# Substitutions in an antibody against a Halococcus PemK family protein

The surface this antibody covered was a patchwork of strands and loops. Aromatic and other nonpolar side chains lay along the strands, bordered by an acidic loop, a loop rich in glycine and arginine, and the start of the chain. The target was a PemK family protein from Halococcus, and the binder was an antibody Fv.

Target sequence: MTERPFKRGAVVWGLDPFKSAEAAEPERPFLVLSNETHPFADRQFAGVALSTTRRDDALALDPDDWAAGGLPRRSYAYPWLLVTRDHADVASVYGRLHPAVVDTVLDRLVGYLSASDADDG

Starting design: VH: EVQLLESGGRLVQPGGSLTLSCAASGFTFSDYSMSWLRQAPGKGLEWVSGIFPYGSTTYYAASVKGRFTISRDNSKNTLYLQMNSLTADDTAVYYCAKDLSPDTPLFYFAYWGQGTLVTVSS VL: DIQMTQSPSTLSASVGDRVNITCRASQSVYKALAWYQQKPGKAPKFLMYKGSTLHTGVPSRFSGSGSGTEFTLTISSLQPDDFATYYCQHDGVNTATFGQGTKVEIK

Co-folded model of the target and the binder:
Amino acid sequence: MTERPFKRGAVVWGLDPFKSAEAAEPERPFLVLSNETHPFADRQFAGVALSTTRRDDALALDPDDWAAGGLPRRSYAYPWLLVTRDHADVASVYGRLHPAVVDTVLDRLVGYLSASDADDG
Amino acid sequence: EVQLLESGGRLVQPGGSLTLSCAASGFTFSDYSMSWLRQAPGKGLEWVSGIFPYGSTTYYAASVKGRFTISRDNSKNTLYLQMNSLTADDTAVYYCAKDLSPDTPLFYFAYWGQGTLVTVSS
Amino acid sequence: DIQMTQSPSTLSASVGDRVNITCRASQSVYKALAWYQQKPGKAPKFLMYKGSTLHTGVPSRFSGSGSGTEFTLTISSLQPDDFATYYCQHDGVNTATFGQGTKVEIK
Repeated sequence: MTERPFKRGAVVWGLDPFKSAEAAEPERPFLVLSNETHPFADRQFAGVALSTTRRDDALALDPDDWAAGGLPRRSYAYPWLLVTRDHADVASVYGRLHPAVVDTVLDRLVGYLSASDADDG
Repeated sequence: EVQLLESGGRLVQPGGSLTLSCAASGFTFSDYSMSWLRQAPGKGLEWVSGIFPYGSTTYYAASVKGRFTISRDNSKNTLYLQMNSLTADDTAVYYCAKDLSPDTPLFYFAYWGQGTLVTVSS
Repeated sequence: DIQMTQSPSTLSASVGDRVNITCRASQSVYKALAWYQQKPGKAPKFLMYKGSTLHTGVPSRFSGSGSGTEFTLTISSLQPDDFATYYCQHDGVNTATFGQGTKVEIK
């Protein structure tokens, strides 16, 4: 859990490539979704960002959703905020979500990326 | 002004138990992560335990896991450390520390109390 | 977990000297590193975080640099108040750890 490479279900704190270098906190939490079959699994992971800001379609993470650890404030997974990050950009690890929670986040992400009726029509 | 005041340190025998308290003021206690740290005489600093404000999530150094329990009472602005099965290796000054910011989940020990001495000796 | 190793363990210096203290992490911590100053009989004083961001009230002669596995605390011109022991600290939530300390003594 605390060692690279970080595995599916880990929640990590690392550099956010979308925040300015002048941000008070340029890091943010990410949920690791990728597994060992990722072609660059030893260097990179794919995942989604987390936030303390509630938004529609975000998945709230309650204490029972964690297999280990937690975050210091109530947090939300943003299934639409897909990222790829280098393991070396991770400053810390907070724990791991239960596999069922990870699957729920992944299902929502896949739903946003899959073909829709509008695309077929 | 941030103030942290530890209490409860005393001489105890090996195998004994002790509860430390830390009274906090000058900030919204319930918003911040808090930690206990210690320093054995003539030795370096060691983080002992931490607690998040949300979910009461707790963390422990390997040397104390299973023996020590951190807790907080937000209505009393007080942090606690229950110490059981004490050994001579637990002899130290114990410090209460407040994290730097409610918005970062990293433990940066920005403010420290004066410490309270725990001595474990026959 | 992650080990923090400081060098040197002890450093002798004179007022006005430039002092460098090194902290090495056993694996990358990116910039999640803080520095503390401690005088005998006193609680540690928080100096800086994120490798280089000074805490309020810390004199500008203190600076920090580095990322990844190697970090340096620099005192550009040592003052009498700076003779103390310095600690680096990595914050991993499950692995908050300190270096062993560097004592800065008068030459």

All structures and outcomes here were computed, and none was tested experimentally. Binder residues carry H: for the heavy chain or L: for the light chain, numbered sequentially along each; residues without a prefix belong to the target. Each round was compared with the parent sequence, the best design up to that point.

## Round 1: H:p.Thr104Ser

This CDR-H3 substitution left predicted binding about the same, and the parent sequence stayed. Threonine had rested against Glu25, whereas serine, a methyl group smaller, only grazed Glu25 and Pro72. L:Tyr30 also lost touch with Asp89. Neither contact seemed essential.

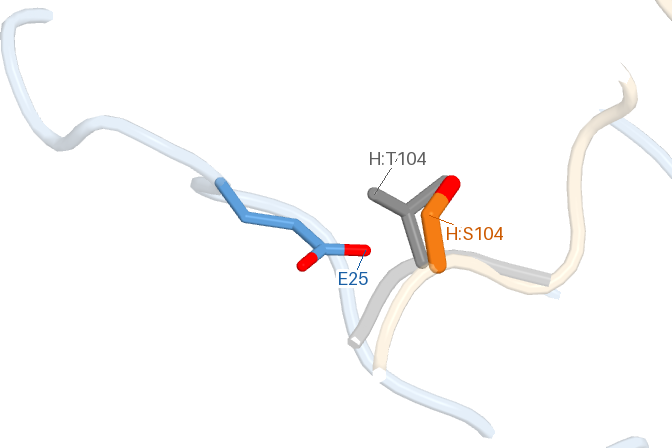
H:p.Thr104Ser beside Glu25, with the old side chain in gray, the new one in orange and the target in blue. Dashes in these pictures mark polar contacts in a single prediction; the description keeps to bonds found in a majority of the models.

## Round 2: H:p.Ser56Gly + H:p.Asp103Gln + L:p.Asp91Leu

The trio was predicted to bind better and became the parent sequence. The contacts offered little explanation. H:56 in CDR-H2 stayed clear of the target, H:Gln103 in CDR-H3 newly brushed Arg73, and L:91 in CDR-L3 remained marginal near Ser92. H:Tyr54 even lost its Pro63 contact and its backbone hydrogen bond with Pro72. Shedding negative charge may have suited this acidic target, but no single substitution could be credited.

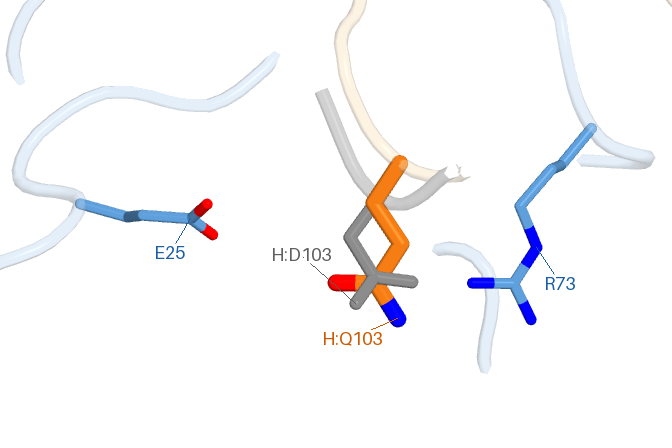
H:p.Asp103Gln with the target's Glu25 and Arg73.

## Round 3: H:p.Leu106Gln

With glutamine at this CDR-H3 position, the design was predicted to bind worse and was dropped. Leucine had lain against Trp13; glutamine left that ring and only skimmed Ala91 and Ser92. Several CDR-L1 contacts went too. A polar amide was probably a poor replacement for a hydrocarbon beside tryptophan.

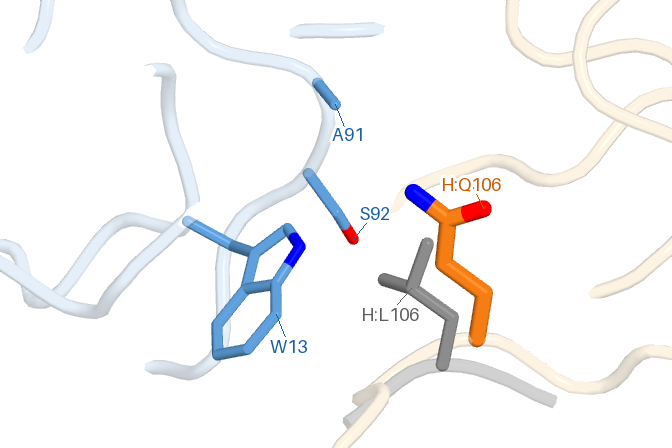
H:p.Leu106Gln with Trp13, Ala91 and Ser92.

## Round 4: L:p.Val29Asn

Predicted binding was essentially unchanged, so the parent sequence stood. This CDR-L1 valine had only faint contact with Arg4, Val90 and Ala91, and asparagine made no lasting contact. The side chain apparently contributed little to the interface.

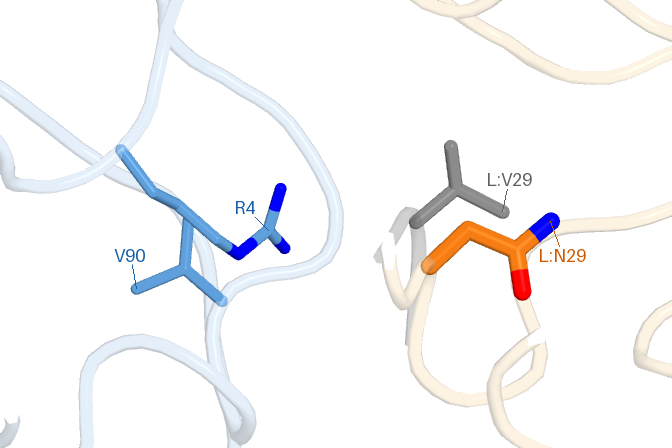
L:p.Val29Asn near Arg4 and Val90.

## Round 5: H:p.Phe52Ile + H:p.Pro53Leu + L:p.Ala32Gly

This combination was predicted to bind worse and was set aside. In CDR-H2, H:Phe52 had covered Gly70, Leu71, Pro72 and Tyr94, while isoleucine scarcely reached Leu71. H:Leu53 kept the Pro72 contact and added Arg73, and L:Gly32 in CDR-L1 loosened the contact with Ala91. The antibody settled differently, bringing H:Tyr54 to Asp62 and Pro63. Losing the broad aromatic face was a plausible cause, though it was never tested alone.

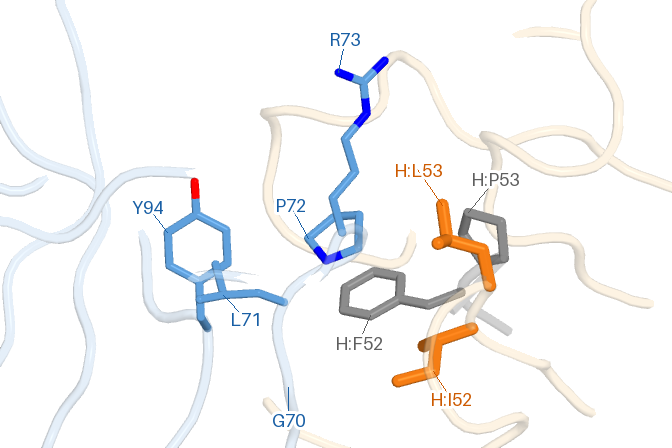
H:p.Phe52Ile + H:p.Pro53Leu with Gly70, Leu71, Pro72, Arg73 and Tyr94.

## Round 6: H:p.Pro105Ile

Isoleucine here in CDR-H3 made no clear difference to predicted binding and was not kept. It preserved proline's contacts with Trp13 and Tyr94, reached Pro72, and hydrogen-bonded to Tyr94 through its backbone. Meanwhile L:Val93 lost its backbone hydrogen bond to Ser92, so gains and losses may have cancelled.

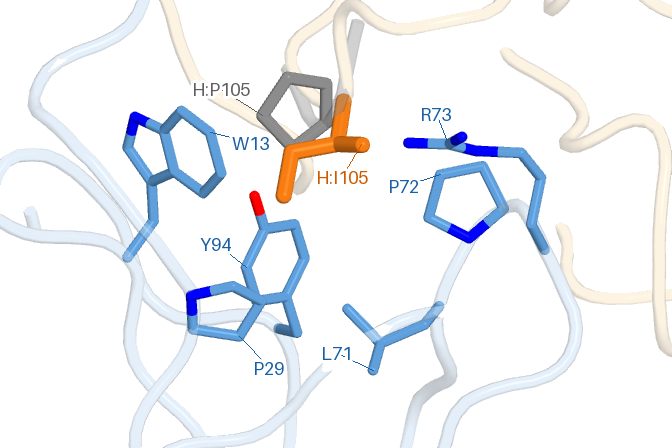
H:p.Pro105Ile among target residues including Trp13, Pro72 and Tyr94.

## Round 7: L:p.Ser28Glu + L:p.Lys50His

The pair was predicted to bind worse, leaving the parent sequence in place. In CDR-L1, the backbone hydrogen bond from L:28 to Arg4 disappeared. In CDR-L2, L:Lys50 had formed a salt bridge with Glu27 and a hydrogen bond to the Ala24 backbone; histidine, shorter and mostly uncharged, kept neither. H:Tyr59 also lost its hydrogen bonds. The acidic loop probably suited lysine better, but either substitution could have been responsible.

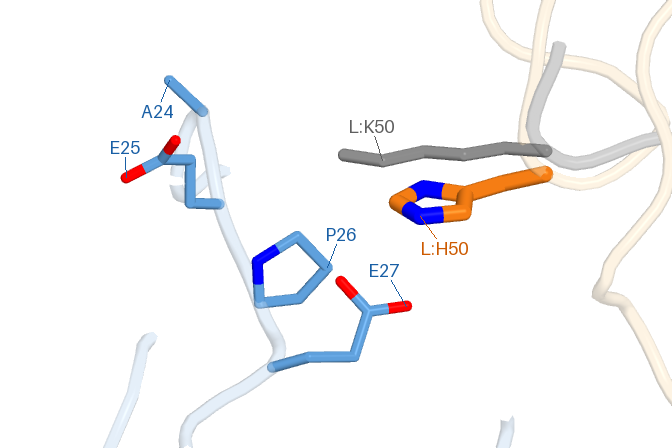
L:p.Lys50His beside Ala24, Glu25, Pro26 and Glu27.

## Round 8: H:p.Thr57Ser

The serine variant was predicted to bind worse and was discarded. This CDR-H2 threonine had sat against Gly69, and serine lost that contact. The antibody moved on the target, giving up hydrogen bonds to Tyr94 and Arg4. Glycine leaves the backbone exposed, and threonine's methyl group may have helped the binder seat against it.

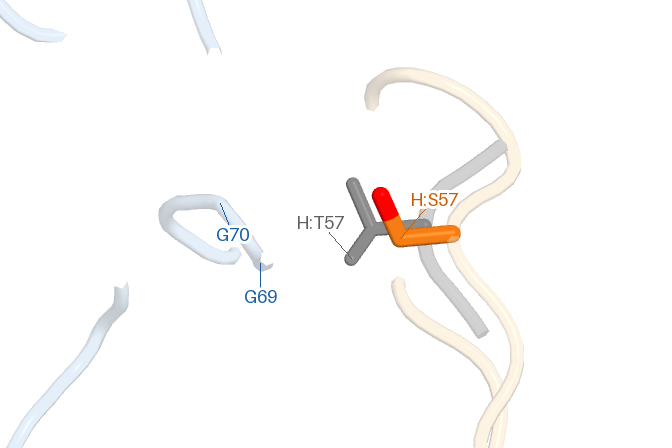
H:p.Thr57Ser next to Gly69 and Gly70.

## Round 9: L:p.Tyr30Arg + L:p.Leu91Ile

These substitutions were predicted to bind about as well as the parent sequence, which was retained. In CDR-L1, tyrosine had touched Leu15, Asp89 and Ala91. Arginine kept Leu15 and traded the others for a salt bridge with Glu27, while L:Ile91 lost leucine's slight contact with Ser92. The new charge pair may simply have offset the lost packing.

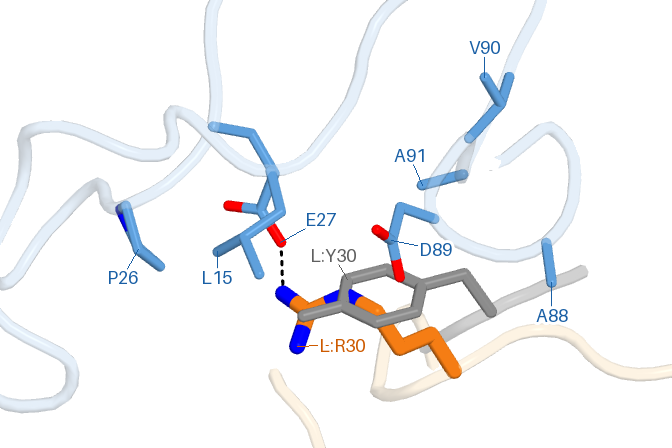
L:p.Tyr30Arg with target residues including Leu15, Glu27, Asp89 and Ala91.

## Round 10: L:p.Tyr30Trp

Tryptophan at the same position was predicted to bind worse and was not carried forward. It kept Leu15, Asp89 and Ala91 and added Glu27, so the contacts did not explain the decline. Its wide, rigid ring may have fitted less comfortably than tyrosine or a flexible arginine.

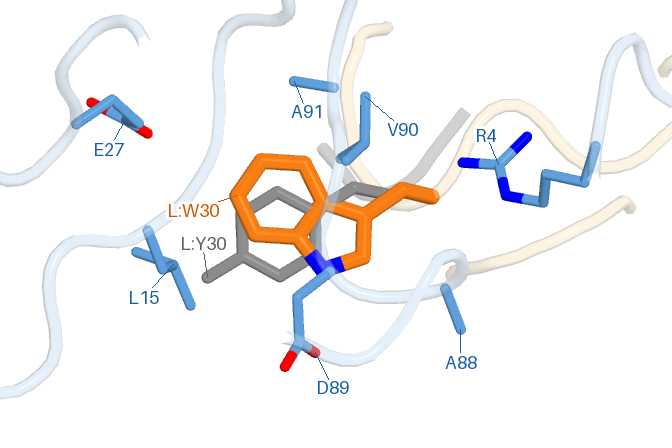
L:p.Tyr30Trp with target residues including Leu15, Glu27, Asp89 and Ala91.

## Round 11: H:p.Ser33Arg

This CDR-H1 variant was predicted to bind far worse and was rejected. Serine had just reached Pro72, but with arginine the antibody could not be placed reliably on the target. A long, charged side chain may have had no room there.

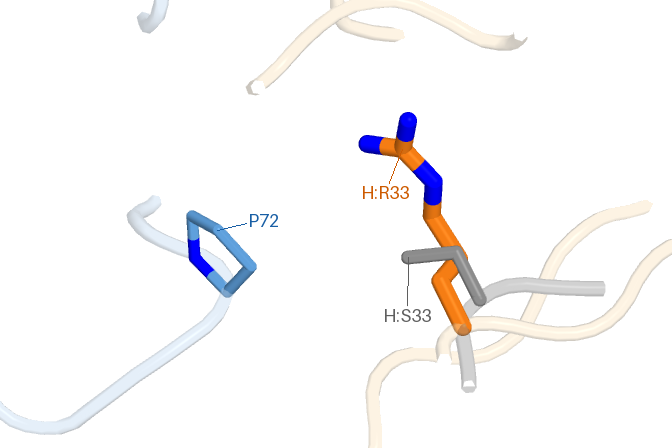
H:p.Ser33Arg near Pro72.

## Round 12: H:p.Ser33Val + H:p.Pro102Tyr + L:p.Asn94Phe

Together these were predicted to bind far worse, and the parent sequence remained. H:Ser33 had been just within reach of Pro72, H:Pro102 in CDR-H3 had grazed Arg73, and L:Asn94 in CDR-L3 had made no stable contact. No dependable complex emerged for the variant. Every replacement added bulk, which suggested crowding without showing where.

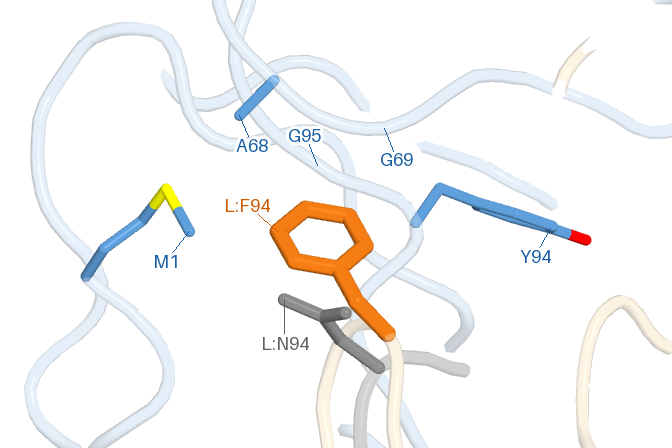
L:p.Asn94Phe with Met1, Ala68, Gly69, Tyr94 and Gly95.

## Round 13: H:p.Thr104Ser + L:p.Asn94Asp

This pair was predicted to bind far better and became the parent sequence. H:104 only brushed Pro72 before and after, while L:Asp94 came into light contact with Met1, Thr2 and Val93. H:Gln103 settled against Arg73, and H:Pro105 lost its packing with Tyr94.

Such small changes hardly explained the size of the gain. The serine had been neutral in round 1, which pointed toward the aspartate, perhaps attracted to the target's positively charged amino terminus. That earlier test used a different parent sequence, however, and the aspartate was never tried alone.

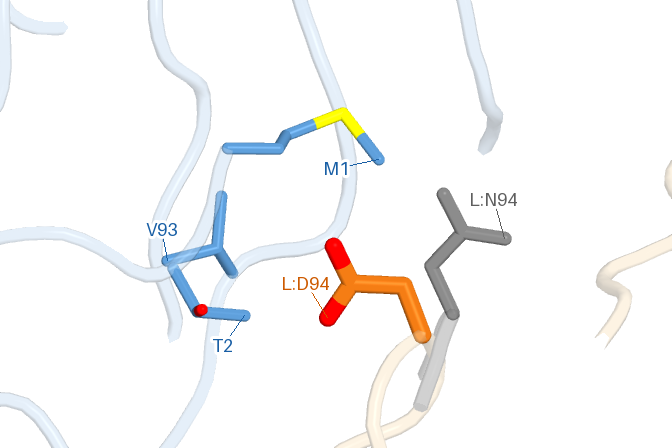
L:p.Asn94Asp with Met1, Thr2 and Val93.

## Round 14: H:p.Pro105Asp

With aspartate at H:105, the design was predicted to bind better and took over as the parent sequence. It retained the Trp13 contact and the backbone hydrogen bond to Tyr94, adding a hydrogen bond to Trp13 and a salt bridge with Arg73. The backbones of H:Pro102, H:Gln103 and H:Ser104 also formed hydrogen bonds to Arg73. The carboxylate probably helped hold that arginine against CDR-H3, something neither proline nor isoleucine could do through charge.

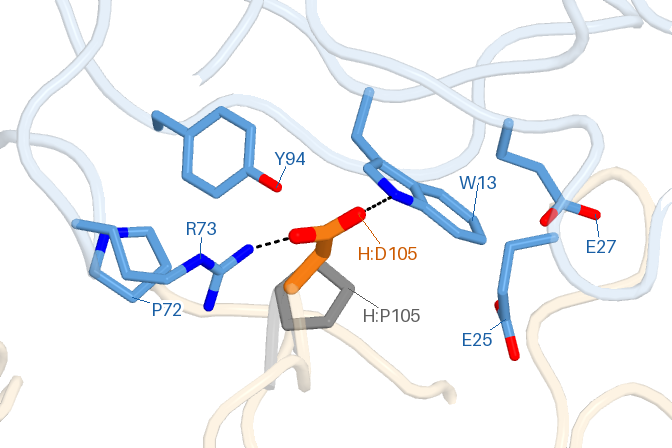
H:p.Pro105Asp with target residues including Trp13, Arg73 and Tyr94.

## Round 15: H:p.Leu106Phe

Phenylalanine was predicted to bind far worse and was not adopted. It kept leucine's contact with Trp13 and extended to Ser92 and Tyr94. However, H:Ser104 lost its backbone hydrogen bond to Arg73, and L:Tyr30 lost its Trp13 contact and its hydrogen bond to Glu27. The ring may have displaced its neighbours. Taken with the glutamine result, this suggested a site sensitive to both size and polarity.

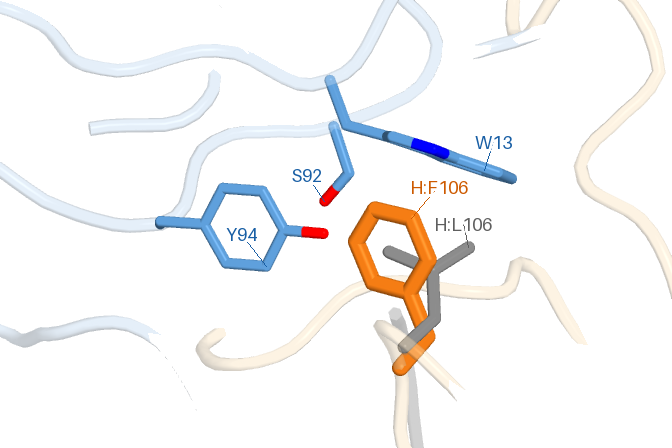
H:p.Leu106Phe with Trp13, Ser92 and Tyr94.

## The resulting design

The best design came from round 14 and carried H:p.Ser56Gly + H:p.Asp103Gln + H:p.Thr104Ser + H:p.Pro105Asp + L:p.Asp91Leu + L:p.Asn94Asp. It was predicted to bind far better than the starting design, with a confidently modelled interface.

Final sequence: VH: EVQLLESGGRLVQPGGSLTLSCAASGFTFSDYSMSWLRQAPGKGLEWVSGIFPYGGTTYYAASVKGRFTISRDNSKNTLYLQMNSLTADDTAVYYCAKDLSPQSDLFYFAYWGQGTLVTVSS VL: DIQMTQSPSTLSASVGDRVNITCRASQSVYKALAWYQQKPGKAPKFLMYKGSTLHTGVPSRFSGSGSGTEFTLTISSLQPDDFATYYCQHLGVDTATFGQGTKVEIK

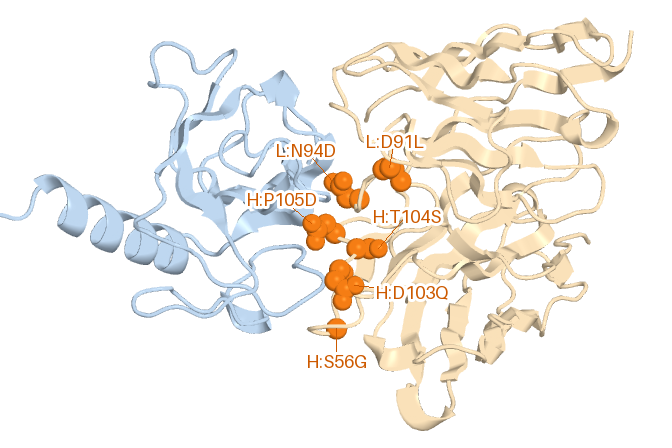
The whole final complex, with the target in pale blue, the binder in pale orange and side chains that differ from the start as orange spheres.

## What this target wants from a binder

The predictions favored a CDR-H3 that engaged Arg73 and Trp13, with aspartate at H:105 reaching both and a medium-sized nonpolar leucine at H:106 against the tryptophan. CDR-H2 covered Gly69 through Arg74, using aromatic rings at H:52, H:54 and H:59 and a threonine at H:57 that serine could not replace.

On the light chain, the favored design paired L:Lys50 with Glu25 and Glu27, and set L:Tyr30 against Trp13, Leu15 and Glu27. It also placed L:Asp94 near the target's amino terminus, alongside serine at H:104. The evidence for the lysine and this aspartate came from combined substitutions.

The predictions argued against arginine, and possibly any added bulk, at H:33, against glutamine or phenylalanine at H:106, and against tryptophan at L:30. Touching more of the target was not enough: the favored side chains matched its local charge and left their neighbours' hydrogen bonds intact.